# Substitutions in a minibinder designed against a Pseudomonadota peroxidase

The target was a peroxidase from Pseudomonadota, possibly a single domain of it.

Target sequence: MSFLLSSPGTTNLPDVFQKYPKRGIMILHLIDDIMREESPLTDGERELIFTYISGLNSCSFCFHSHVPAATAYGIDESIFGDMKINLDSPKVDKKLQPILIYAKKLTLTPTQVTKADVDAIYAEGWNEQAFFDVVCICCVVNFMNRFVNGVGVDVDPETAHQTGASVLPTIGYSGWAANLEKSLAS

Starting binder sequence: FLRFLLQTLAELESGDPSGPAAQRRARKARRRRKKTGRTEADDEEDEEELRQKGIKAIRALLAKYLREHQ

All structures, and all gains, losses and neutral effects described here, were computed rather than measured.

## 1. L12W/G54L

Binder Leu12, in helix 1, rested on target Thr170, while Gly54, in helix 3, grazed target Ala165, Ser166 and Thr170. For this variant, the predicted strength of binding shrank sharply, and the starting design was kept. No reliable pose emerged. Both replacements were bulkier and may have crowded the surface around target Thr170.

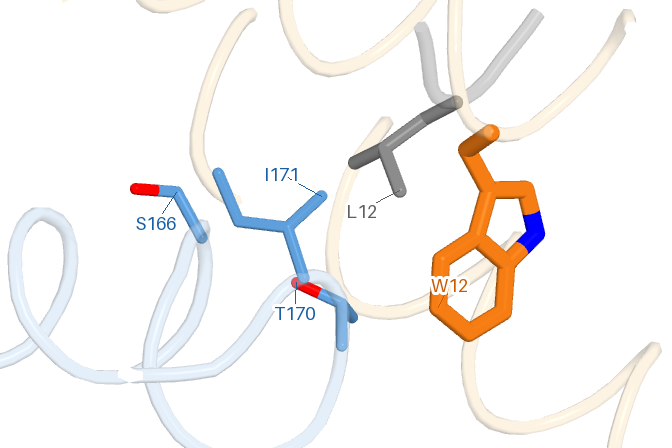
L12W near target Ser166, Thr170 and Ile171, with the variant laid onto the earlier pose (old side chain gray, new orange, target residues blue). These views use one predicted model apiece and draw its polar contacts as dashes; the text follows the consensus of the predictions, so the two can differ.

## 2. F4G/A60P

Binder Phe4 (helix 1) packed against target Pro14, Thr163, Val167 and Trp176, and Ala60 (helix 3) against target Gln162. The substitutions probably left the binder binding less tightly and were dropped. Gly4 only brushed target Asn179, while Pro60 still met Gln162. Lost hydrophobic packing could explain this, as could the tendency of glycine and proline to destabilize helices.

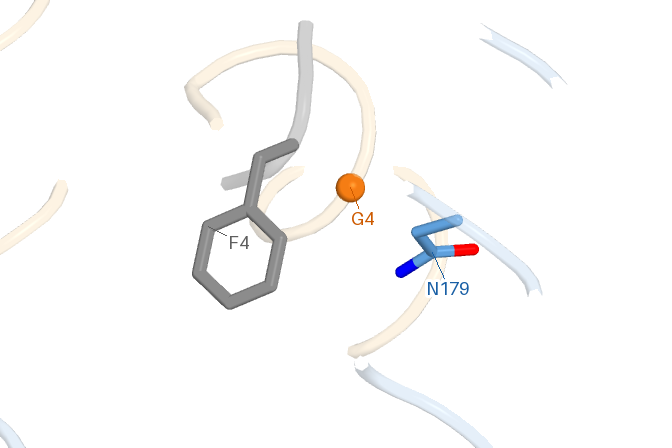
F4G beside target Asn179, with the old binder laid onto the new pose.

## 3. F4I/T8L

Binder Phe4 occupied the patch around target Trp176, and Thr8, one turn along, lightly touched target Ser166 and Ile171. The pair was a predicted loss for binding and was discarded. The complex could not be modelled with confidence. Branched isoleucine may have fitted the patch poorly, or Leu8 may have needed too much room.

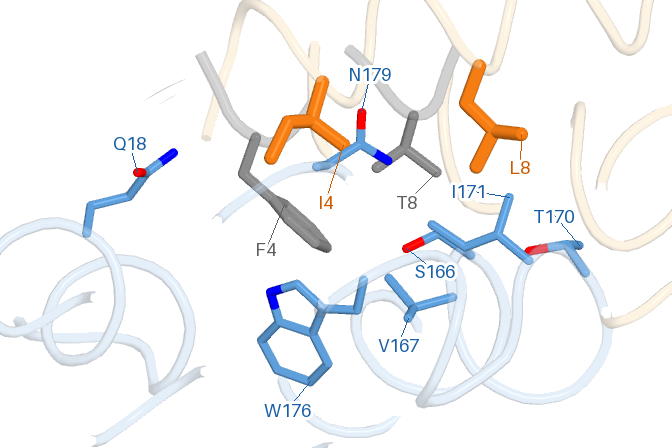
F4I/T8L among target Ser166, Val167, Ile171 and Trp176.

## 4. L50H/L61H

In binder helix 3, Leu50 skimmed target Ala72, Pro169 and Thr170, and Leu61 lay against target Thr159 and Gln162. Computed binding strength fell steeply, and the variant was set aside. Its placement was uncertain, but polar histidine rings plausibly suited this face less well than aliphatic side chains.

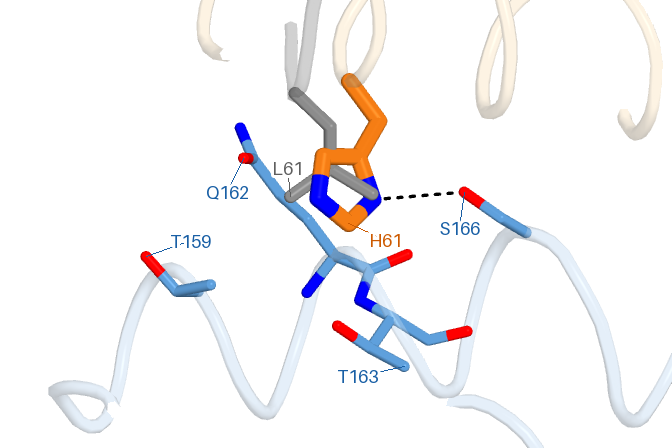
L61H near target Thr159, Gln162, Thr163 and Ser166.

## 5. R3K/A60S

Binder Arg3 (helix 1) contacted target Ser183, and Ala60 contacted target Gln162. The variant was expected to bind about as tightly as the best design so far and was not adopted. Lys3 and Ser60 retained only glancing contacts, suggesting that the original packing contributed little.

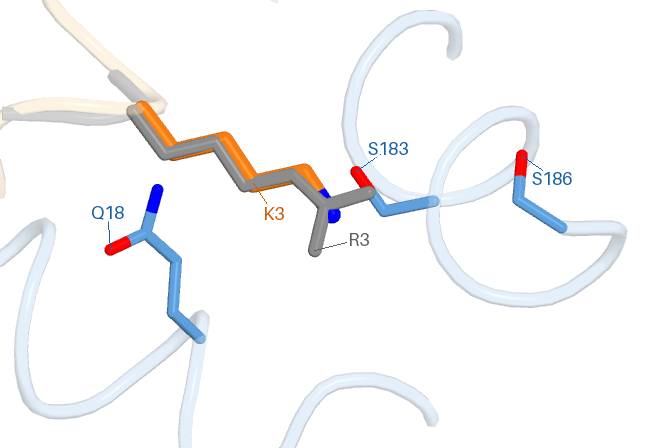
R3K near target Gln18, Ser183 and Ser186.

## 6. F4L/A21D

Binder Phe4 covered the hydrophobic patch, while Ala21 (helix 2) packed on target Ile171 and hydrogen-bonded through its backbone to target Ser174. The predicted effect on binding was neutral, and the starting design remained. Leu4 met target Trp176 and Asn179. Asp21 met target Ile171 and Gly172, despite the like charge of nearby Asp32. Leucine apparently supplied enough nonpolar surface without an aromatic ring.

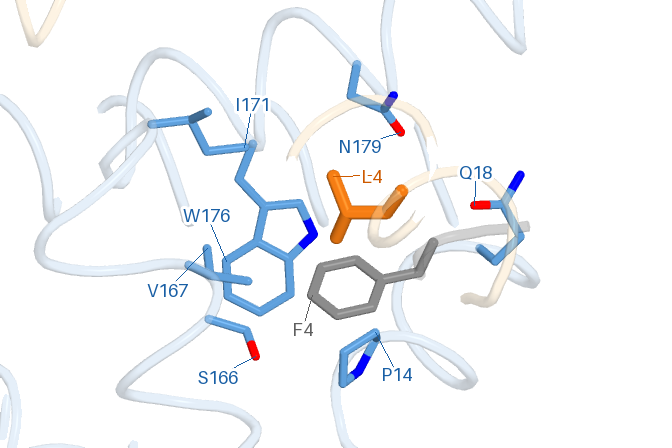
F4L among target Pro14, Val167, Trp176 and Asn179.

## 7. E11D/R24Y

Binder Glu11 (helix 1) touched target Ile171 and hydrogen-bonded to Asn179. Binder Arg24 (helix 2) formed salt bridges with target Asp32 and Glu37 and leaned on Arg36. Modelled binding strength persisted, and neither substitution was retained. Asp11 kept the hydrogen bond. Tyr24 hydrogen-bonded to target Arg36 and Tyr73 and packed along Pro169 to Gly172, perhaps offsetting the lost salt bridges.

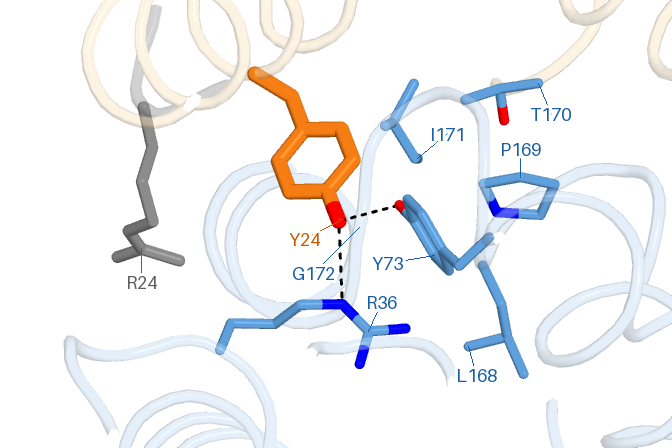
R24Y near target Arg36, Tyr73 and Pro169 to Gly172, with the old binder laid onto the new pose.

## 8. L50H/K64Q

Binder Leu50 made only light contact, whereas Lys64 (helix 3) formed a salt bridge with target Asp156. The variant was predicted to bind less tightly and was dropped. His50 grazed target Pro169 and Thr170, and Gln64 grazed Glu158 and Gln162. The missing salt bridge was a plausible cause, although His50 had now appeared in two weaker variants.

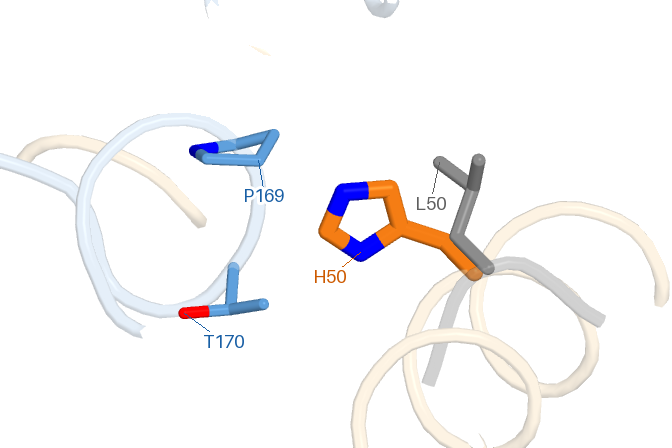
L50H near target Pro169 and Thr170, with the old binder laid onto the new pose.

## 9. E11G/A57L

Binder Glu11 engaged target Ile171 and Asn179, and Ala57 (helix 3) nestled against target Gln162, Ala165 and Ser166. The result was a computed loss for binding, so the starting design stood. No dependable pose was obtained. Leucine may have overfilled a close helix-to-helix contact, or glycine may have loosened helix 1.

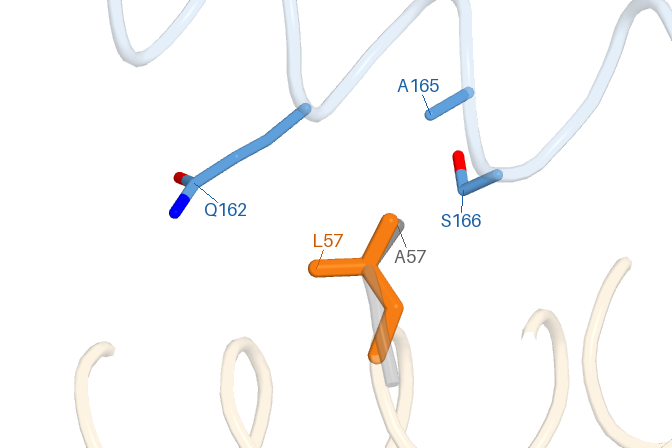
A57L against target Gln162, Ala165 and Ser166.

## 10. F1M/Q23K

Binder Phe1, in the N-terminal loop, packed on target Asn12 and Pro14, with backbone hydrogen bonds to Asp15 and Gln18. Binder Gln23 (helix 2) had no stable target contact. Predicted binding strength grew greatly, and this variant became the best design so far. Met1 kept those interactions and also packed on target Asp15, while Lys23 stayed off the interface. Binder Arg25 gained packing on target Thr170. Flexible methionine may have fitted better than a rigid ring, though its effect was not isolated.

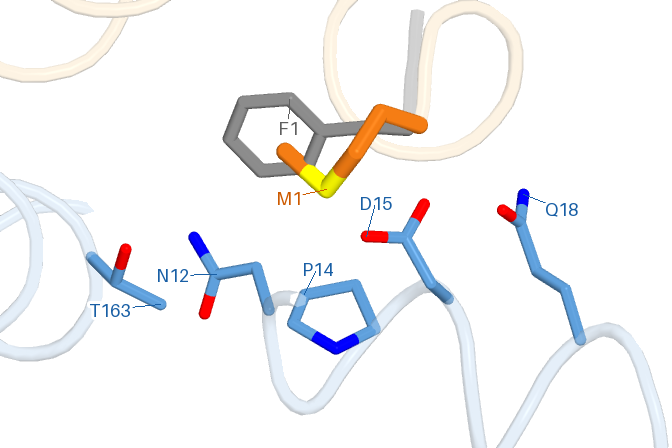
F1M beside target Asn12, Pro14, Asp15 and Gln18.

## 11. R31Q/L61I

Binder Arg31 (helix 2) paired with target Glu38, and Leu61 now packed on target Thr159, Gln162 and Thr163. The substitutions probably left binding about as tight and were not carried forward. Gln31 lost contact, while Ile61 still met target Gln162 and Thr163. The salt bridge seemed dispensable, and isoleucine an adequate aliphatic substitute.

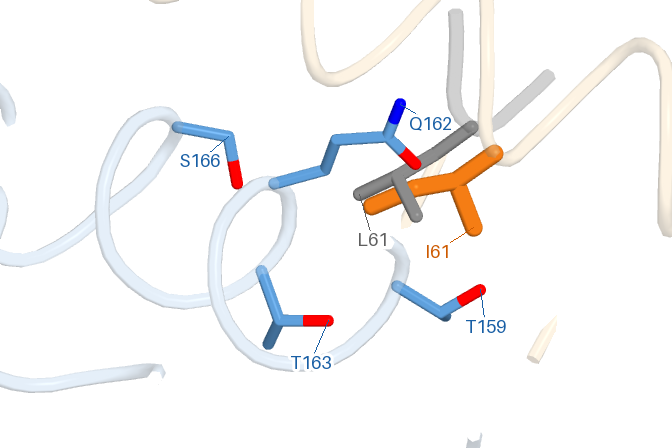
L61I near target Thr159, Gln162 and Thr163.

## 12. A21L/R25L

In binder helix 2, Ala21 touched target Ile171, while Arg25 hydrogen-bonded to the backbone of target Pro169 and Thr170 and packed on Thr170. The pair was a large predicted loss for binding and was discarded. Leu21 met target Thr170 and Ile171, but Leu25 barely reached the surface. Binder Arg24 took over the backbone bonds and lost its salt bridge to target Asp32. Leucine's inability to donate side-chain hydrogen bonds at position 25 was a likely cause, although Leu21 may have contributed.

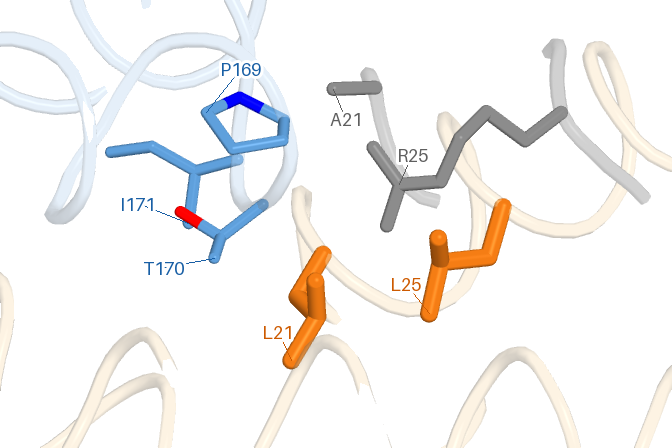
A21L/R25L near target Pro169, Thr170 and Ile171, with the old binder laid onto the new pose.

## 13. L5I/G19M

Neither binder Leu5 (helix 1) nor Gly19 (the following loop) touched the target consistently. Computed binding strength grew, making this the best design so far. Ile5 remained out of contact, but Met19 packed on target Ile171. Binder Thr8 gained packing on target Ser166, and binder Glu11 exchanged its hydrogen bond to target Asn179 for a salt bridge with Lys182. The added hydrophobic contact may have helped, but could not be separated from the other changes.

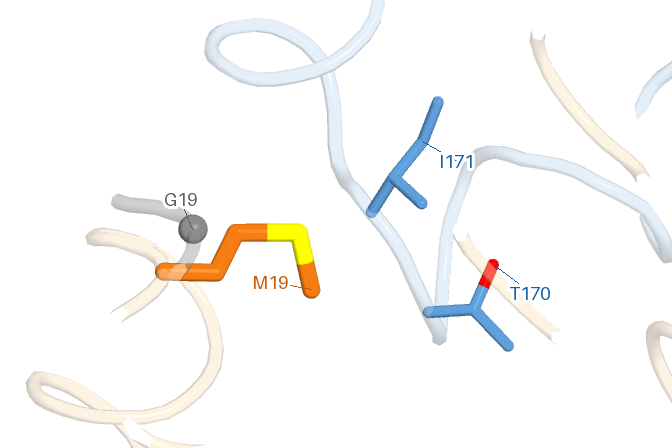
G19M beside target Thr170 and Ile171.

## 14. M1F/E47D

Binder Met1 lay on target Asn12, Pro14 and Asp15, with backbone bonds to Asp15 and Gln18. Binder Glu47 (helix 3) made no lasting contact. The variant was expected to bind far less tightly and was dropped. Phe1 kept the packing but lost the bond to target Gln18, and Asp47 remained out of contact. Together with variant 10, this suggested a preference for Met1, although aspartate could also have weakened helix 3.

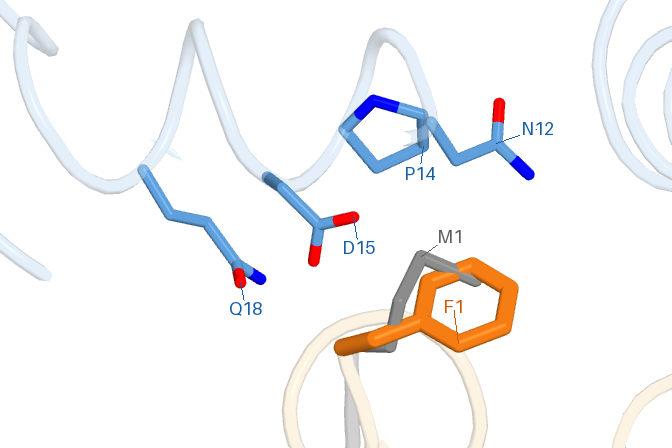
M1F beside target Asn12, Pro14, Asp15 and Gln18.

## 15. L12I/R31Q

Binder Leu12 rested on target Thr170, and Arg31 paired with target Glu38. The change was neutral for predicted binding and was not kept. Ile12 preserved the packing, probably because it matched leucine in size, unlike the earlier tryptophan. Gln31 again gave up the salt bridge without evident cost.

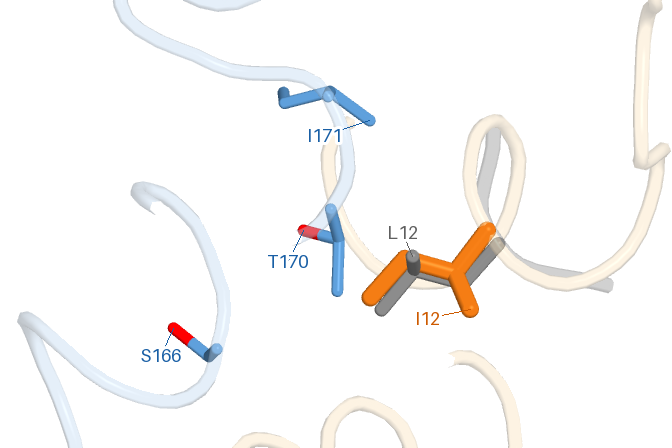
L12I near target Ser166, Thr170 and Ile171.

## 16. M19S/I58A

Binder Met19 packed on target Ile171, and Ile58 (helix 3) on target Ser166. Modelled binding strength held steady, and the best design so far was retained. Ser19 lost contact, and Ala58 only brushed target Ser166. Neither larger side chain appeared essential, which cast doubt on Met19 as the source of the gain in variant 13.

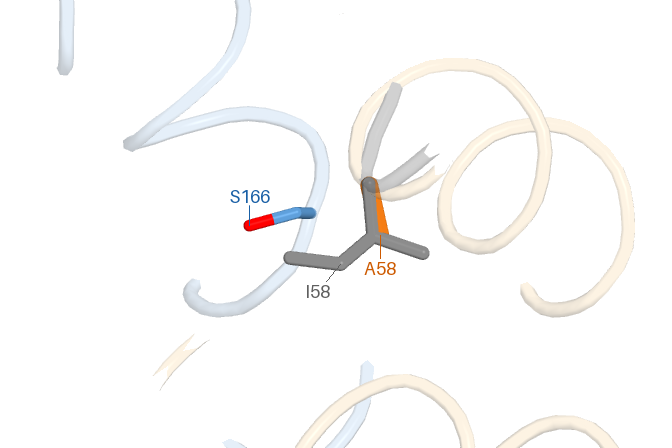
I58A beside target Ser166.

## 17. A22V/R30A

Binder Ala22 and Arg30, both in helix 2, had no persistent target contacts. The substitutions were predicted to tighten binding and were carried forward. Val22 and Ala30 also stayed clear of the target, so the contacts did not explain the gain.

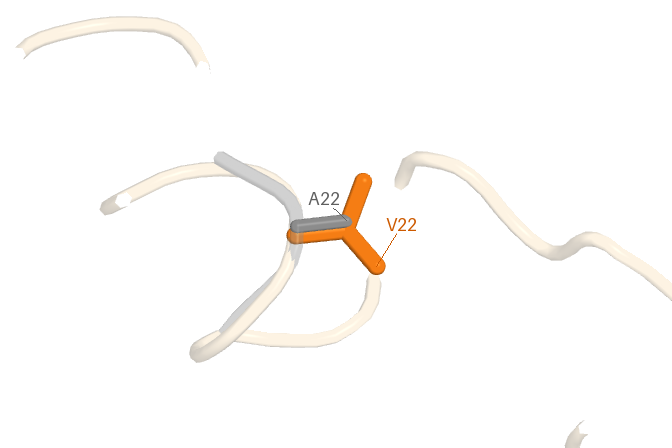
A22V, with no target residue close enough to be drawn.

## The final design and what the target favored

Variant 17 was the overall best, carrying F1M/L5I/G19M/A22V/Q23K/R30A. It was predicted to bind far better than the starting design, with a confidently modelled interface.

Final binder sequence: MLRFILQTLAELESGDPSMPAVKRRARKAARRRKKTGRTEADDEEDEEELRQKGIKAIRALLAKYLREHQ

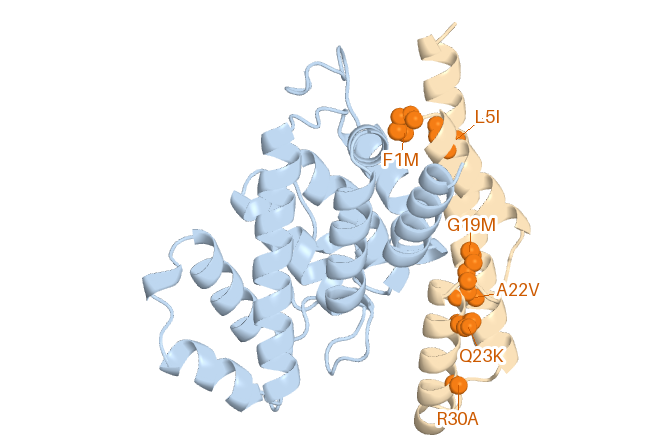
The final complex, with the target pale blue, the binder pale orange and side chains differing from the start as orange spheres.

Because substitutions came in pairs, each positional preference remained an inference. The predictions favored methionine at binder position 1, against target Asn12, Pro14 and Asp15, and phenylalanine or leucine at position 4, by target Trp176. They favored leucine or isoleucine at position 12, on target Thr170, and at position 61, on target Gln162 and Thr163, with a small residue at position 57.

Among polar contacts, the predictions favored binder Arg25 bonding to the backbone of target Pro169 and Thr170 and, less clearly, binder Lys64 pairing with target Asp156. Binder position 24 accepted arginine or tyrosine, while the side-chain contacts at positions 3, 19, 31, 58 and 60 appeared expendable. Binder Lys28 paired with target Asp43 but was never varied.

The predictions disfavored variants with added bulk at binder positions 8, 12, 54 or 57, histidine at 50 or 61, isoleucine at 4, leucine at 21 and 25, or glycine or proline introduced into the contacting helices.